Substitutions in a nanobody against a bacterial integron gene cassette protein

Target, the integron gene cassette protein: MKDLLFVYVDVDDTLVEKTDEGDRPKPAVVRHVCELHKQGALLYCWSTGGEDHARATAQKLGIEGCFAGFLHKPHIFIDDQSAAEWPGFLHVRPDELQTFEDYRREVEKRAE

Starting nanobody (numbered sequentially along the chain, not by an antibody scheme): EVQLVESGGGLVQAGGSLRLSCVASGIHSDLDMVAWYRQPPGNERDWVATILDDMIHFADSVKGRFTVSRDNAKNTLYLQMNSLEPEDTATYYCWDMDEFIWGQGTLVTVSS

This is the structural model for those sequences.
Amino acid sequence: MKDLLFVYVDVDDTLVEKTDEGDRPKPAVVRHVCELHKQGALLYCWSTGGEDHARATAQKLGIEGCFAGFLHKPHIFIDDQSAAEWPGFLHVRPDELQTFEDYRREVEKRAE
Amino acid sequence: EVQLVESGGGLVQAGGSLRLSCVASGIHSDLDMVAWYRQPPGNERDWVATILDDMIHFADSVKGRFTVSRDNAKNTLYLQMNSLEPEDTATYYCWDMDEFIWGQGTLVTVSS
Repeated sequence: MKDLLFVYVDVDDTLVEKTDEGDRPKPAVVRHVCELHKQGALLYCWSTGGEDHARATAQKLGIEGCFAGFLHKPHIFIDDQSAAEWPGFLHVRPDELQTFEDYRREVEKRAE
Repeated sequence: EVQLVESGGGLVQAGGSLRLSCVASGIHSDLDMVAWYRQPPGNERDWVATILDDMIHFADSVKGRFTVSRDNAKNTLYLQMNSLEPEDTATYYCWDMDEFIWGQGTLVTVSS
């Protein structure tokens, strides 16, 4: 059985950046989201601005269908480990995007 | 300098069809990440469709009635609009997400 990749994608300064003319898409990230979706990743979009903000942004970009869900980012995260300690956890910055195969390999490596 | 020019708008009876074009002029525009929007008279711009490479997403209000095709050799996107309704009356714009550029718009009027 293939392991499904779960990917959480931030909105502000990730999918878009705020300008005086409105939220400008960050094109590499927008494309990346849809490529990951096409390749079978399960994606969620989340924001400190909340679920409605995340959904509205994805709708405006026309990529709502690439996400399985929309969430408010947590203020509190209750877990016996930090995210950095989770097996297979990988934090990727918007300017350091990698391939789906690179993510899969790195996640598997970190899960060992 | 990159410019987008929409054309093909006009007056059409309800139930009719129109084909809009979005042509990019200038250096190296691929129209790989483009969206169609429309602005009904006196309203905000509404999302219609997003084209990301070979992936195409449509707003629910136009699914099944509108399609998109691309001619990469001519750097042109087409929006085929069928079964037009008076609610489709709007100025239609294409938007290049990579270049963050809007076209000037083409007016579509659907009479009952």

All structures and effects described here come from computation, and none has been measured in the laboratory.

1. What does Phe100→Ile do in the nanobody's CDR3? Result: It is predicted to diminish binding. Phe100 lies against target Arg24 and Pro25, whereas the isoleucine variant cannot be placed reliably on the target. A flat ring can cover a proline and the stem of an arginine, which a smaller, branched side chain may do less well. The starting design remains the parent sequence.

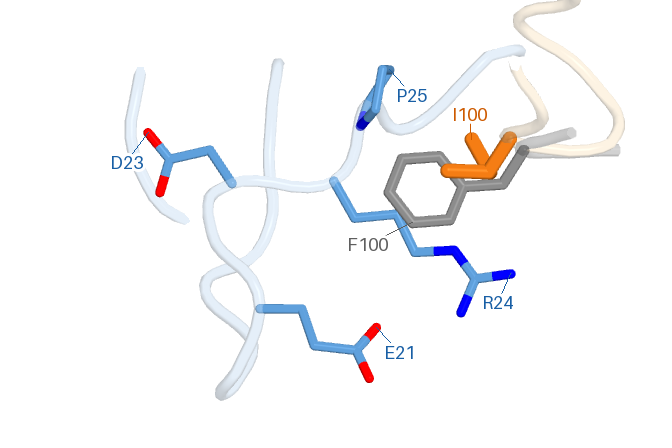
Phe100→Ile near target Arg24 and Pro25, with the old side chain in gray, the new one in orange and target residues in blue. Only one of the repeated predictions is pictured each time, with dashes for its possible hydrogen bonds; the discussion ignores those that don't recur across predictions.

2. How does the nanobody respond to Leu52→Gly + Asp98→Gly, in CDR2 and CDR3? Result: Predicted affinity falls, and the pair is dropped. Leu52 rests on target Cys34, and Asp98 forms a salt bridge with Arg31 on the same target helix. Glycine has no side chain for either job, and no dependable complex emerges. Either substitution, or both, could be responsible.

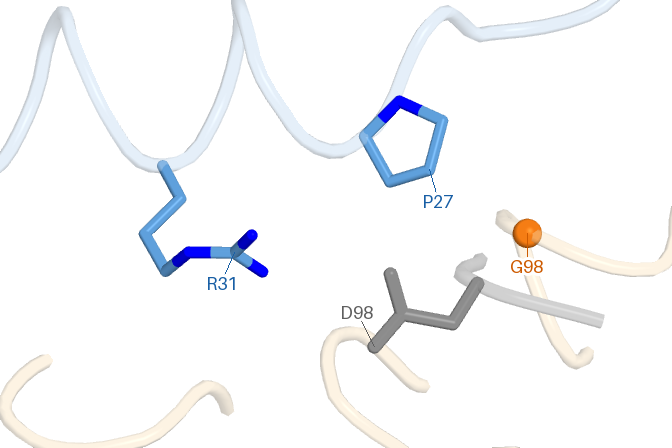
Asp98→Gly near target Pro27 and Arg31.

3. What follows from Phe100→Lys in CDR3? Result: This is computed to be unfavorable, so the parent sequence stands. The ring that covered target Arg24 and Pro25 becomes a flexible, positive chain, and the binding mode turns uncertain. Repulsion from Arg24 may contribute, but uncharged isoleucine also fared worse, which points to the missing ring.

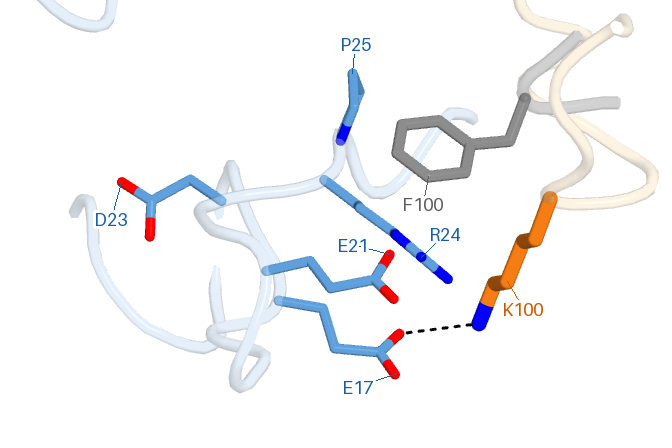
Phe100→Lys near target Glu21, Asp23, Arg24 and Pro25.

4. What is the effect of Leu52→Arg + Asp53→Ile, neighbors in CDR2? Result: They are expected to reduce affinity and are not kept. A bulky cation replaces the leucine on target Cys34, while isoleucine cannot make Asp53's salt bridge to target Arg31. Both changes plausibly clash with a positively charged helix, but the variant has no trustworthy placement and their effects cannot be separated.

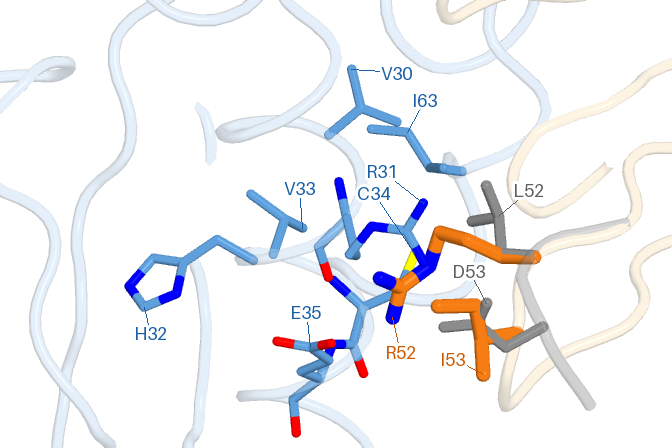
Leu52→Arg + Asp53→Ile near target Arg31 and Cys34, with the variant laid onto the earlier design's pose.

5. How does Asp53→Asn + Phe100→Met, spanning CDR2 and CDR3, compare with the parent sequence? Result: Predicted affinity falls, and neither is adopted. Asparagine keeps the shape of Asp53 but lacks the charge that pairs with target Arg31. Methionine is hydrophobic but offers no ring to target Arg24 and Pro25. The complex is again poorly defined, and either loss could account for that.

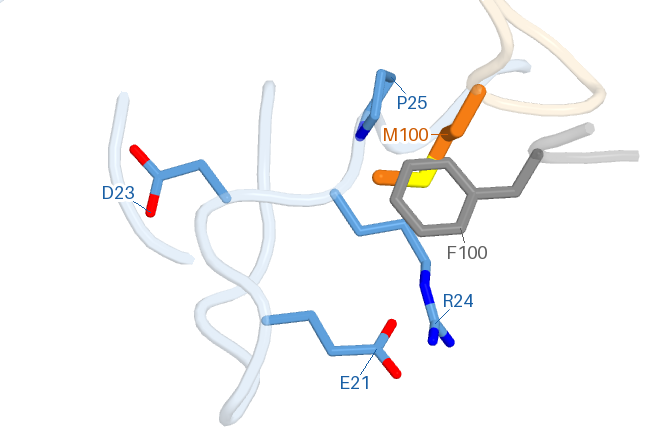
Phe100→Met near target Arg24 and Pro25.

6. What happens with Trp95→Tyr in CDR3? Result: The substitution is predicted to diminish binding and is set aside. Trp95 sits against target Pro25, while the tyrosine variant finds no convincing position. Prolines pair well with aromatic faces, and this one may need tryptophan's broader double ring.

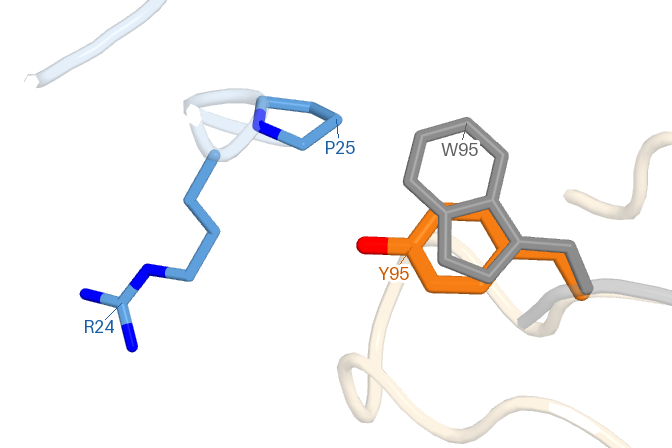
Trp95→Tyr near target Arg24 and Pro25.

7. What comes of Leu52→Val + His57→Gly, both in CDR2? Result: The pair is computed to be favorable and enters the parent sequence. Val52 keeps leucine's contact with target Cys34. His57 only grazed target Gly62 and Cys66, and Gly57 has no lasting contact. Elsewhere, nanobody Met97 gains packing against target Val30. Less bulk in CDR2 may let the nanobody settle more closely, although neither substitution can take the credit alone.

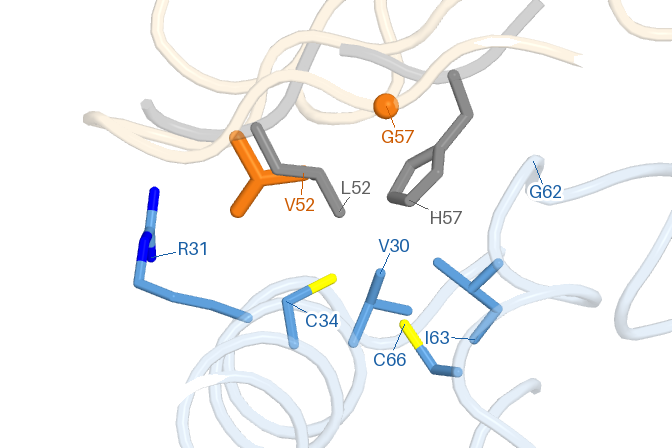
Leu52→Val + His57→Gly near target Cys34, Gly62 and Cys66.

8. What does Asp98→Leu do in CDR3? Result: Predicted affinity is about level, so Asp98 stays. In the current parent sequence, the aspartate merely brushes target Pro27, without its earlier salt bridge. Leucine packs against that proline, but the added hydrophobic contact brings no clear benefit.

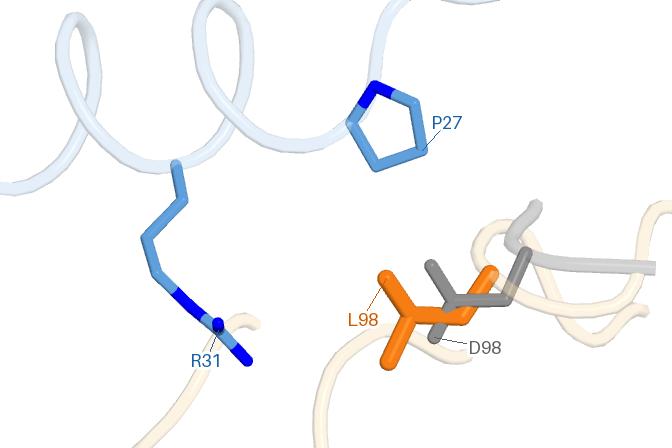
Asp98→Leu near target Pro27 and Arg31.

9. How does the design fare with Phe100→Pro in CDR3? Result: This is expected to reduce affinity, and phenylalanine is retained. Phe100 leans on target Arg24, whereas the proline variant gives no reliable complex. Proline's small, nonaromatic ring probably cannot reach as far, and it also constrains the backbone.

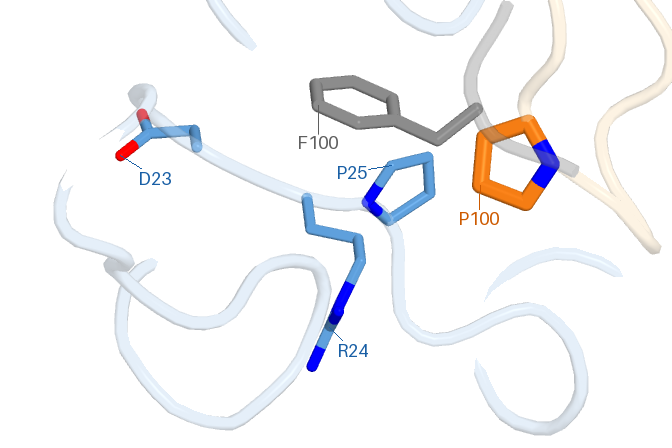
Phe100→Pro near target Asp23, Arg24 and Pro25.

10. What is the effect of Met55→Gly in CDR2? Result: It is predicted to boost binding and is carried forward. Met55 packed against target Cys34, while Gly55 only skims target Gly62, and the surrounding interface rearranges. Nanobody Thr50 gains a hydrogen bond to the backbone of target Lys60, Asp53 forms a salt bridge with target Lys38, and the backbone of Phe58 hydrogen-bonds to target Gln59. In exchange, nanobody Trp47 leaves target Gly62 and Val52 leaves target Cys34. Removing the long side chain seems to let CDR2 reseat where it can make these polar contacts.

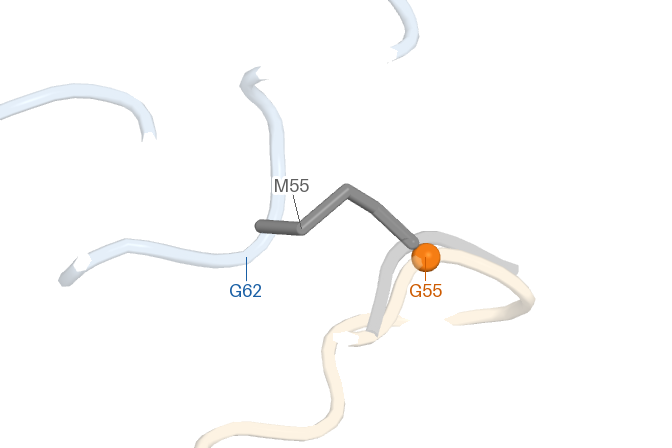
Met55→Gly near target Gly62, with the old nanobody laid onto the new pose.

11. What follows from Ile56→Thr in CDR2? Result: Predicted affinity rises, and Thr56 joins the parent sequence. Both residues make only glancing contact with target Gly62, so the contacts do not explain the gain. Threonine keeps a branched shape and adds a hydroxyl, which may suit a position that is hardly buried by the target.

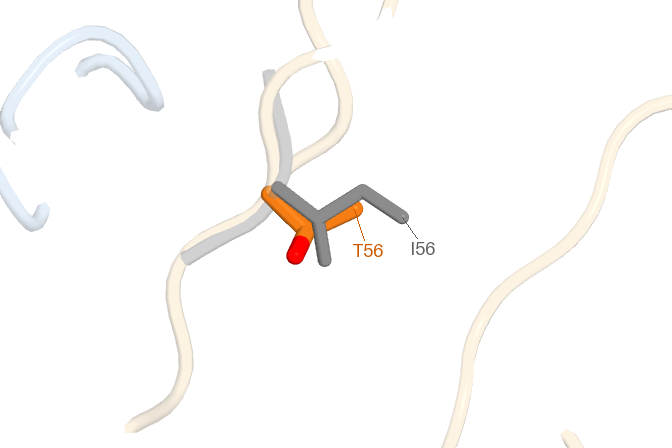
Close-up of Ile56→Thr, with no target residue near enough to be drawn.

12. How does the nanobody respond to Gly57→Ala in CDR2? Result: This is computed to be strongly unfavorable, so Gly57 stays. The glycine lightly touches target Gln59 and Gly62, and with one added methyl group the nanobody no longer docks reliably. The reseated loop may leave no room here, or may need a backbone shape that glycine adopts most easily. The earlier designs accommodated histidine, so the constraint may belong to this arrangement of CDR2.

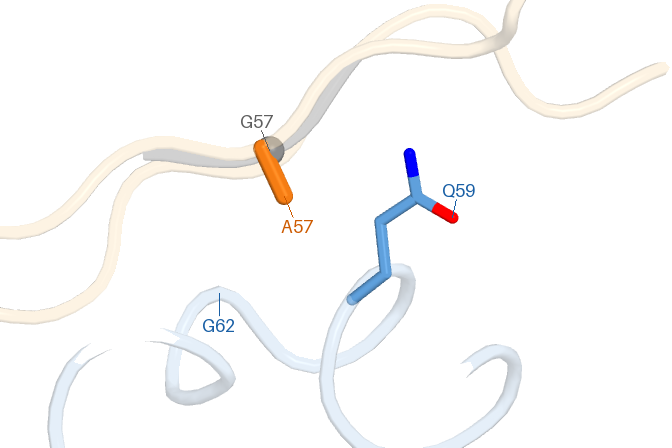
Gly57→Ala near target Gln59 and Gly62, with the variant laid onto the earlier design's pose.

13. What happens with Met33→Lys in CDR1? Result: Predicted affinity falls sharply, and the substitution is discarded. Met33 covers target Pro27 and Val30, a nonpolar patch on the helix, while the lysine variant has no credible placement. Lysine is similar in length, but would probably bury a charge on that patch, close to the target's positive Arg31.

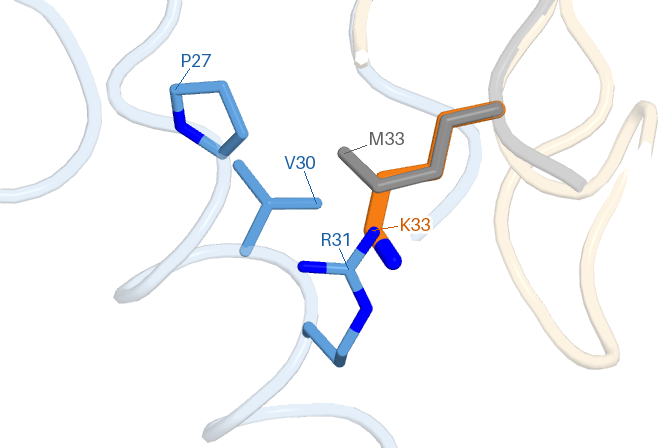
Met33→Lys near target Pro27, Val30 and Arg31, with the variant laid onto the earlier design's pose.

14. What comes of Asp54→Gly + Phe58→Tyr in CDR2? Result: Together they are expected to enhance affinity greatly, and both enter the parent sequence. Asp54 had no stable contact, whereas Gly54 comes just within reach of target Cys34, Gly62 and Cys66. Tyr58 preserves the backbone hydrogen bond to target Gln59. Nanobody Val52 now packs against target Cys34 and Gly62, and Met97 against target Val30. A closer fit of the trimmed loop is a plausible reason, but the two substitutions were not tested separately.

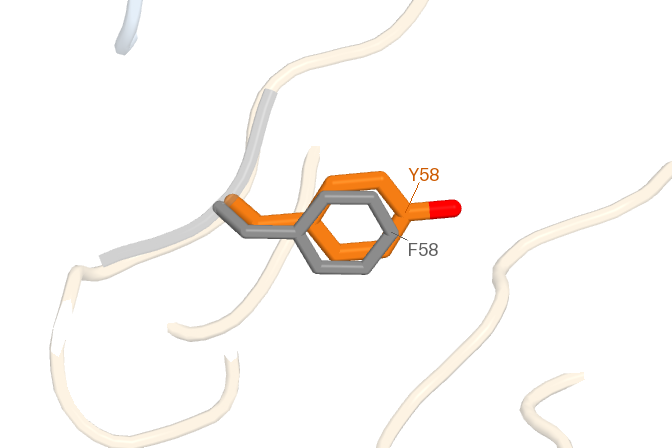
Close-up of Phe58→Tyr, with no target residue near enough to be drawn.

15. What does Asp98→Glu do in CDR3? Result: It is computed to be roughly neutral and is not adopted. In this parent sequence, Asp98 again forms a salt bridge with target Arg31. Glutamate keeps the bridge and, being one carbon longer, also packs against target Pro27. As with leucine, reaching that proline adds little.

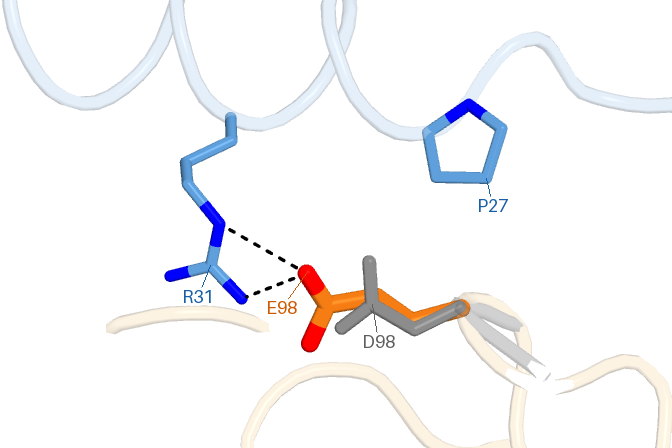
Asp98→Glu near target Pro27 and Arg31.

16. How does Phe100→Leu in CDR3 compare with the parent sequence? Result: It is predicted to diminish binding, so Phe100 remains. Phenylalanine spans target Arg24 and Pro27, while leucine reaches only Arg24. Nanobody Thr50 gains packing against target Lys60, but Val52 loses target Cys34 and Met97 loses target Val30. Hydrophobicity alone seems insufficient here, and the ring may help hold the wider interface in place.

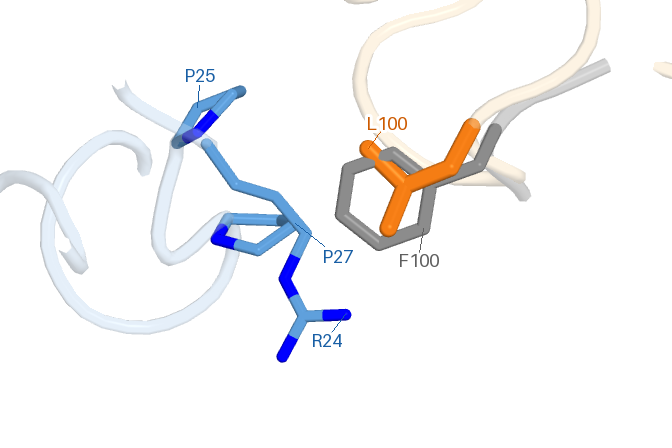
Phe100→Leu near target Arg24, Pro25 and Pro27.

17. What is the effect of Asp98→Tyr in CDR3? Result: It is expected to reduce affinity markedly and is left out. The salt bridge to target Arg31 gives way to packing against target Arg24 and Pro27, with a backbone hydrogen bond to Arg24. Nanobody Met33 trades target Arg31 for Pro25, and Phe100 picks up target Glu21 and Gly22. Meanwhile, nanobody Val52 loses target Cys34 and Trp95 loses target Pro25. Since uncharged leucine was tolerated in an earlier parent sequence, the likelier problem is a large ring that shifts the nanobody off its established contacts.

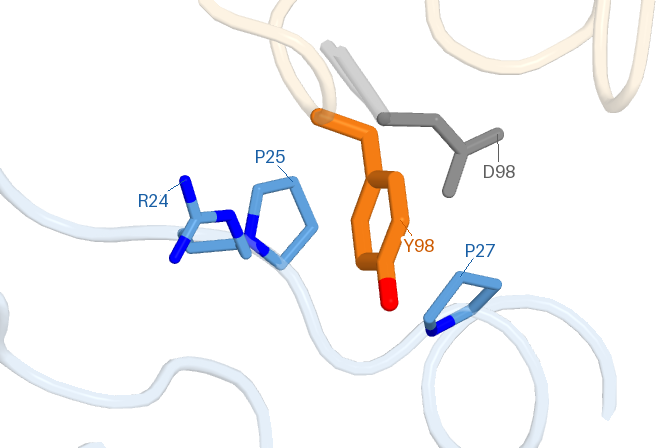
Asp98→Tyr near target Arg24, Pro25 and Pro27, with the old nanobody laid onto the new pose.

18. What follows from Asp30→Asn + Asp98→Glu, in CDR1 and CDR3? Result: Predicted affinity hardly moves, and the parent sequence is unchanged. Nanobody position 30 makes no sustained target contact with either side chain. Glu98 again keeps the salt bridge to target Arg31 and adds packing against target Pro27. Because Asp98→Glu alone was neutral, the charge at position 30 appears to matter little.

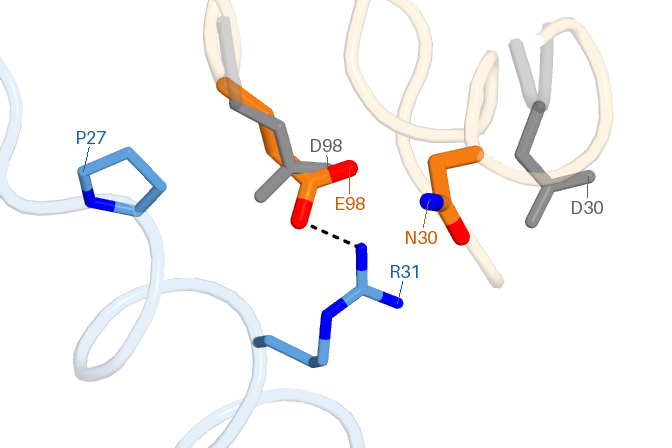
Asp30→Asn + Asp98→Glu, with target Pro27 and Arg31 drawn.

19. How does the design fare with Glu99→Lys in CDR3? Result: Predicted binding is essentially unchanged, and Glu99 stays. Neither side chain engages the target consistently, which probably explains why even a charge reversal is tolerated between two positions that do make contact.

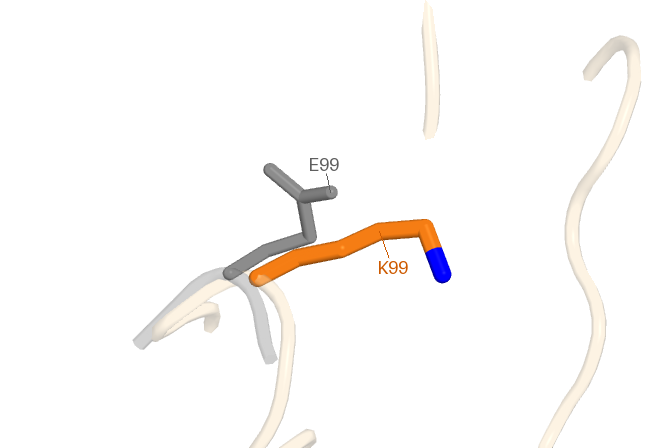
Close-up of Glu99→Lys, with no target residue near enough to be drawn.

The best design overall is the one from round 14: EVQLVESGGGLVQAGGSLRLSCVASGIHSDLDMVAWYRQPPGNERDWVATIVDGGTGYADSVKGRFTVSRDNAKNTLYLQMNSLEPEDTATYYCWDMDEFIWGQGTLVTVSS

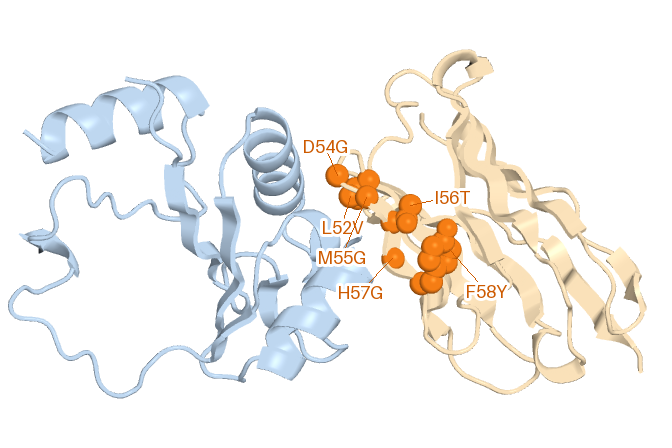
The whole final complex, with the target in pale blue, the nanobody in pale orange and the side chains that differ from the start as orange spheres.

This design carries Leu52→Val + Asp54→Gly + Met55→Gly + Ile56→Thr + His57→Gly + Phe58→Tyr, all in CDR2. Its predicted affinity is far above that of the starting nanobody, and its interface is modelled with confidence.

Against this target, the predictions favor aromatic and hydrophobic cover from Arg24 to the start of the adjoining helix. Nanobody Trp95 meets target Pro25, and Phe100 meets target Arg24 and Pro27. Nanobody Met33 covers target Pro27, Val30 and Arg31, while Met97 reaches target Pro25, Val30 and Leu61. Acidic side chains pair with the helix's positive charges: nanobody Asp32 and Asp98 with target Arg31, and Asp53 with target Lys38. Position 98 has some latitude, with glutamate or leucine scoring no differently in the designs tried.

Around target Cys34 and Gly62, the predictions favor a compact CDR2, with valine at 52, glycines at 54, 55 and 57, and threonine at 56, though the changes at 52 and 54 improved the design only as parts of pairs. This loop brings nanobody Thr50 to the backbone of target Lys60 and the backbone of Tyr58 to target Gln59, with framework Trp47 packed against both target residues. They disfavor replacing the ring at 100, shrinking the one at 95, placing lysine at 33, adding a bulky aromatic at 98, or putting even a methyl group at 57 in the remodelled loop.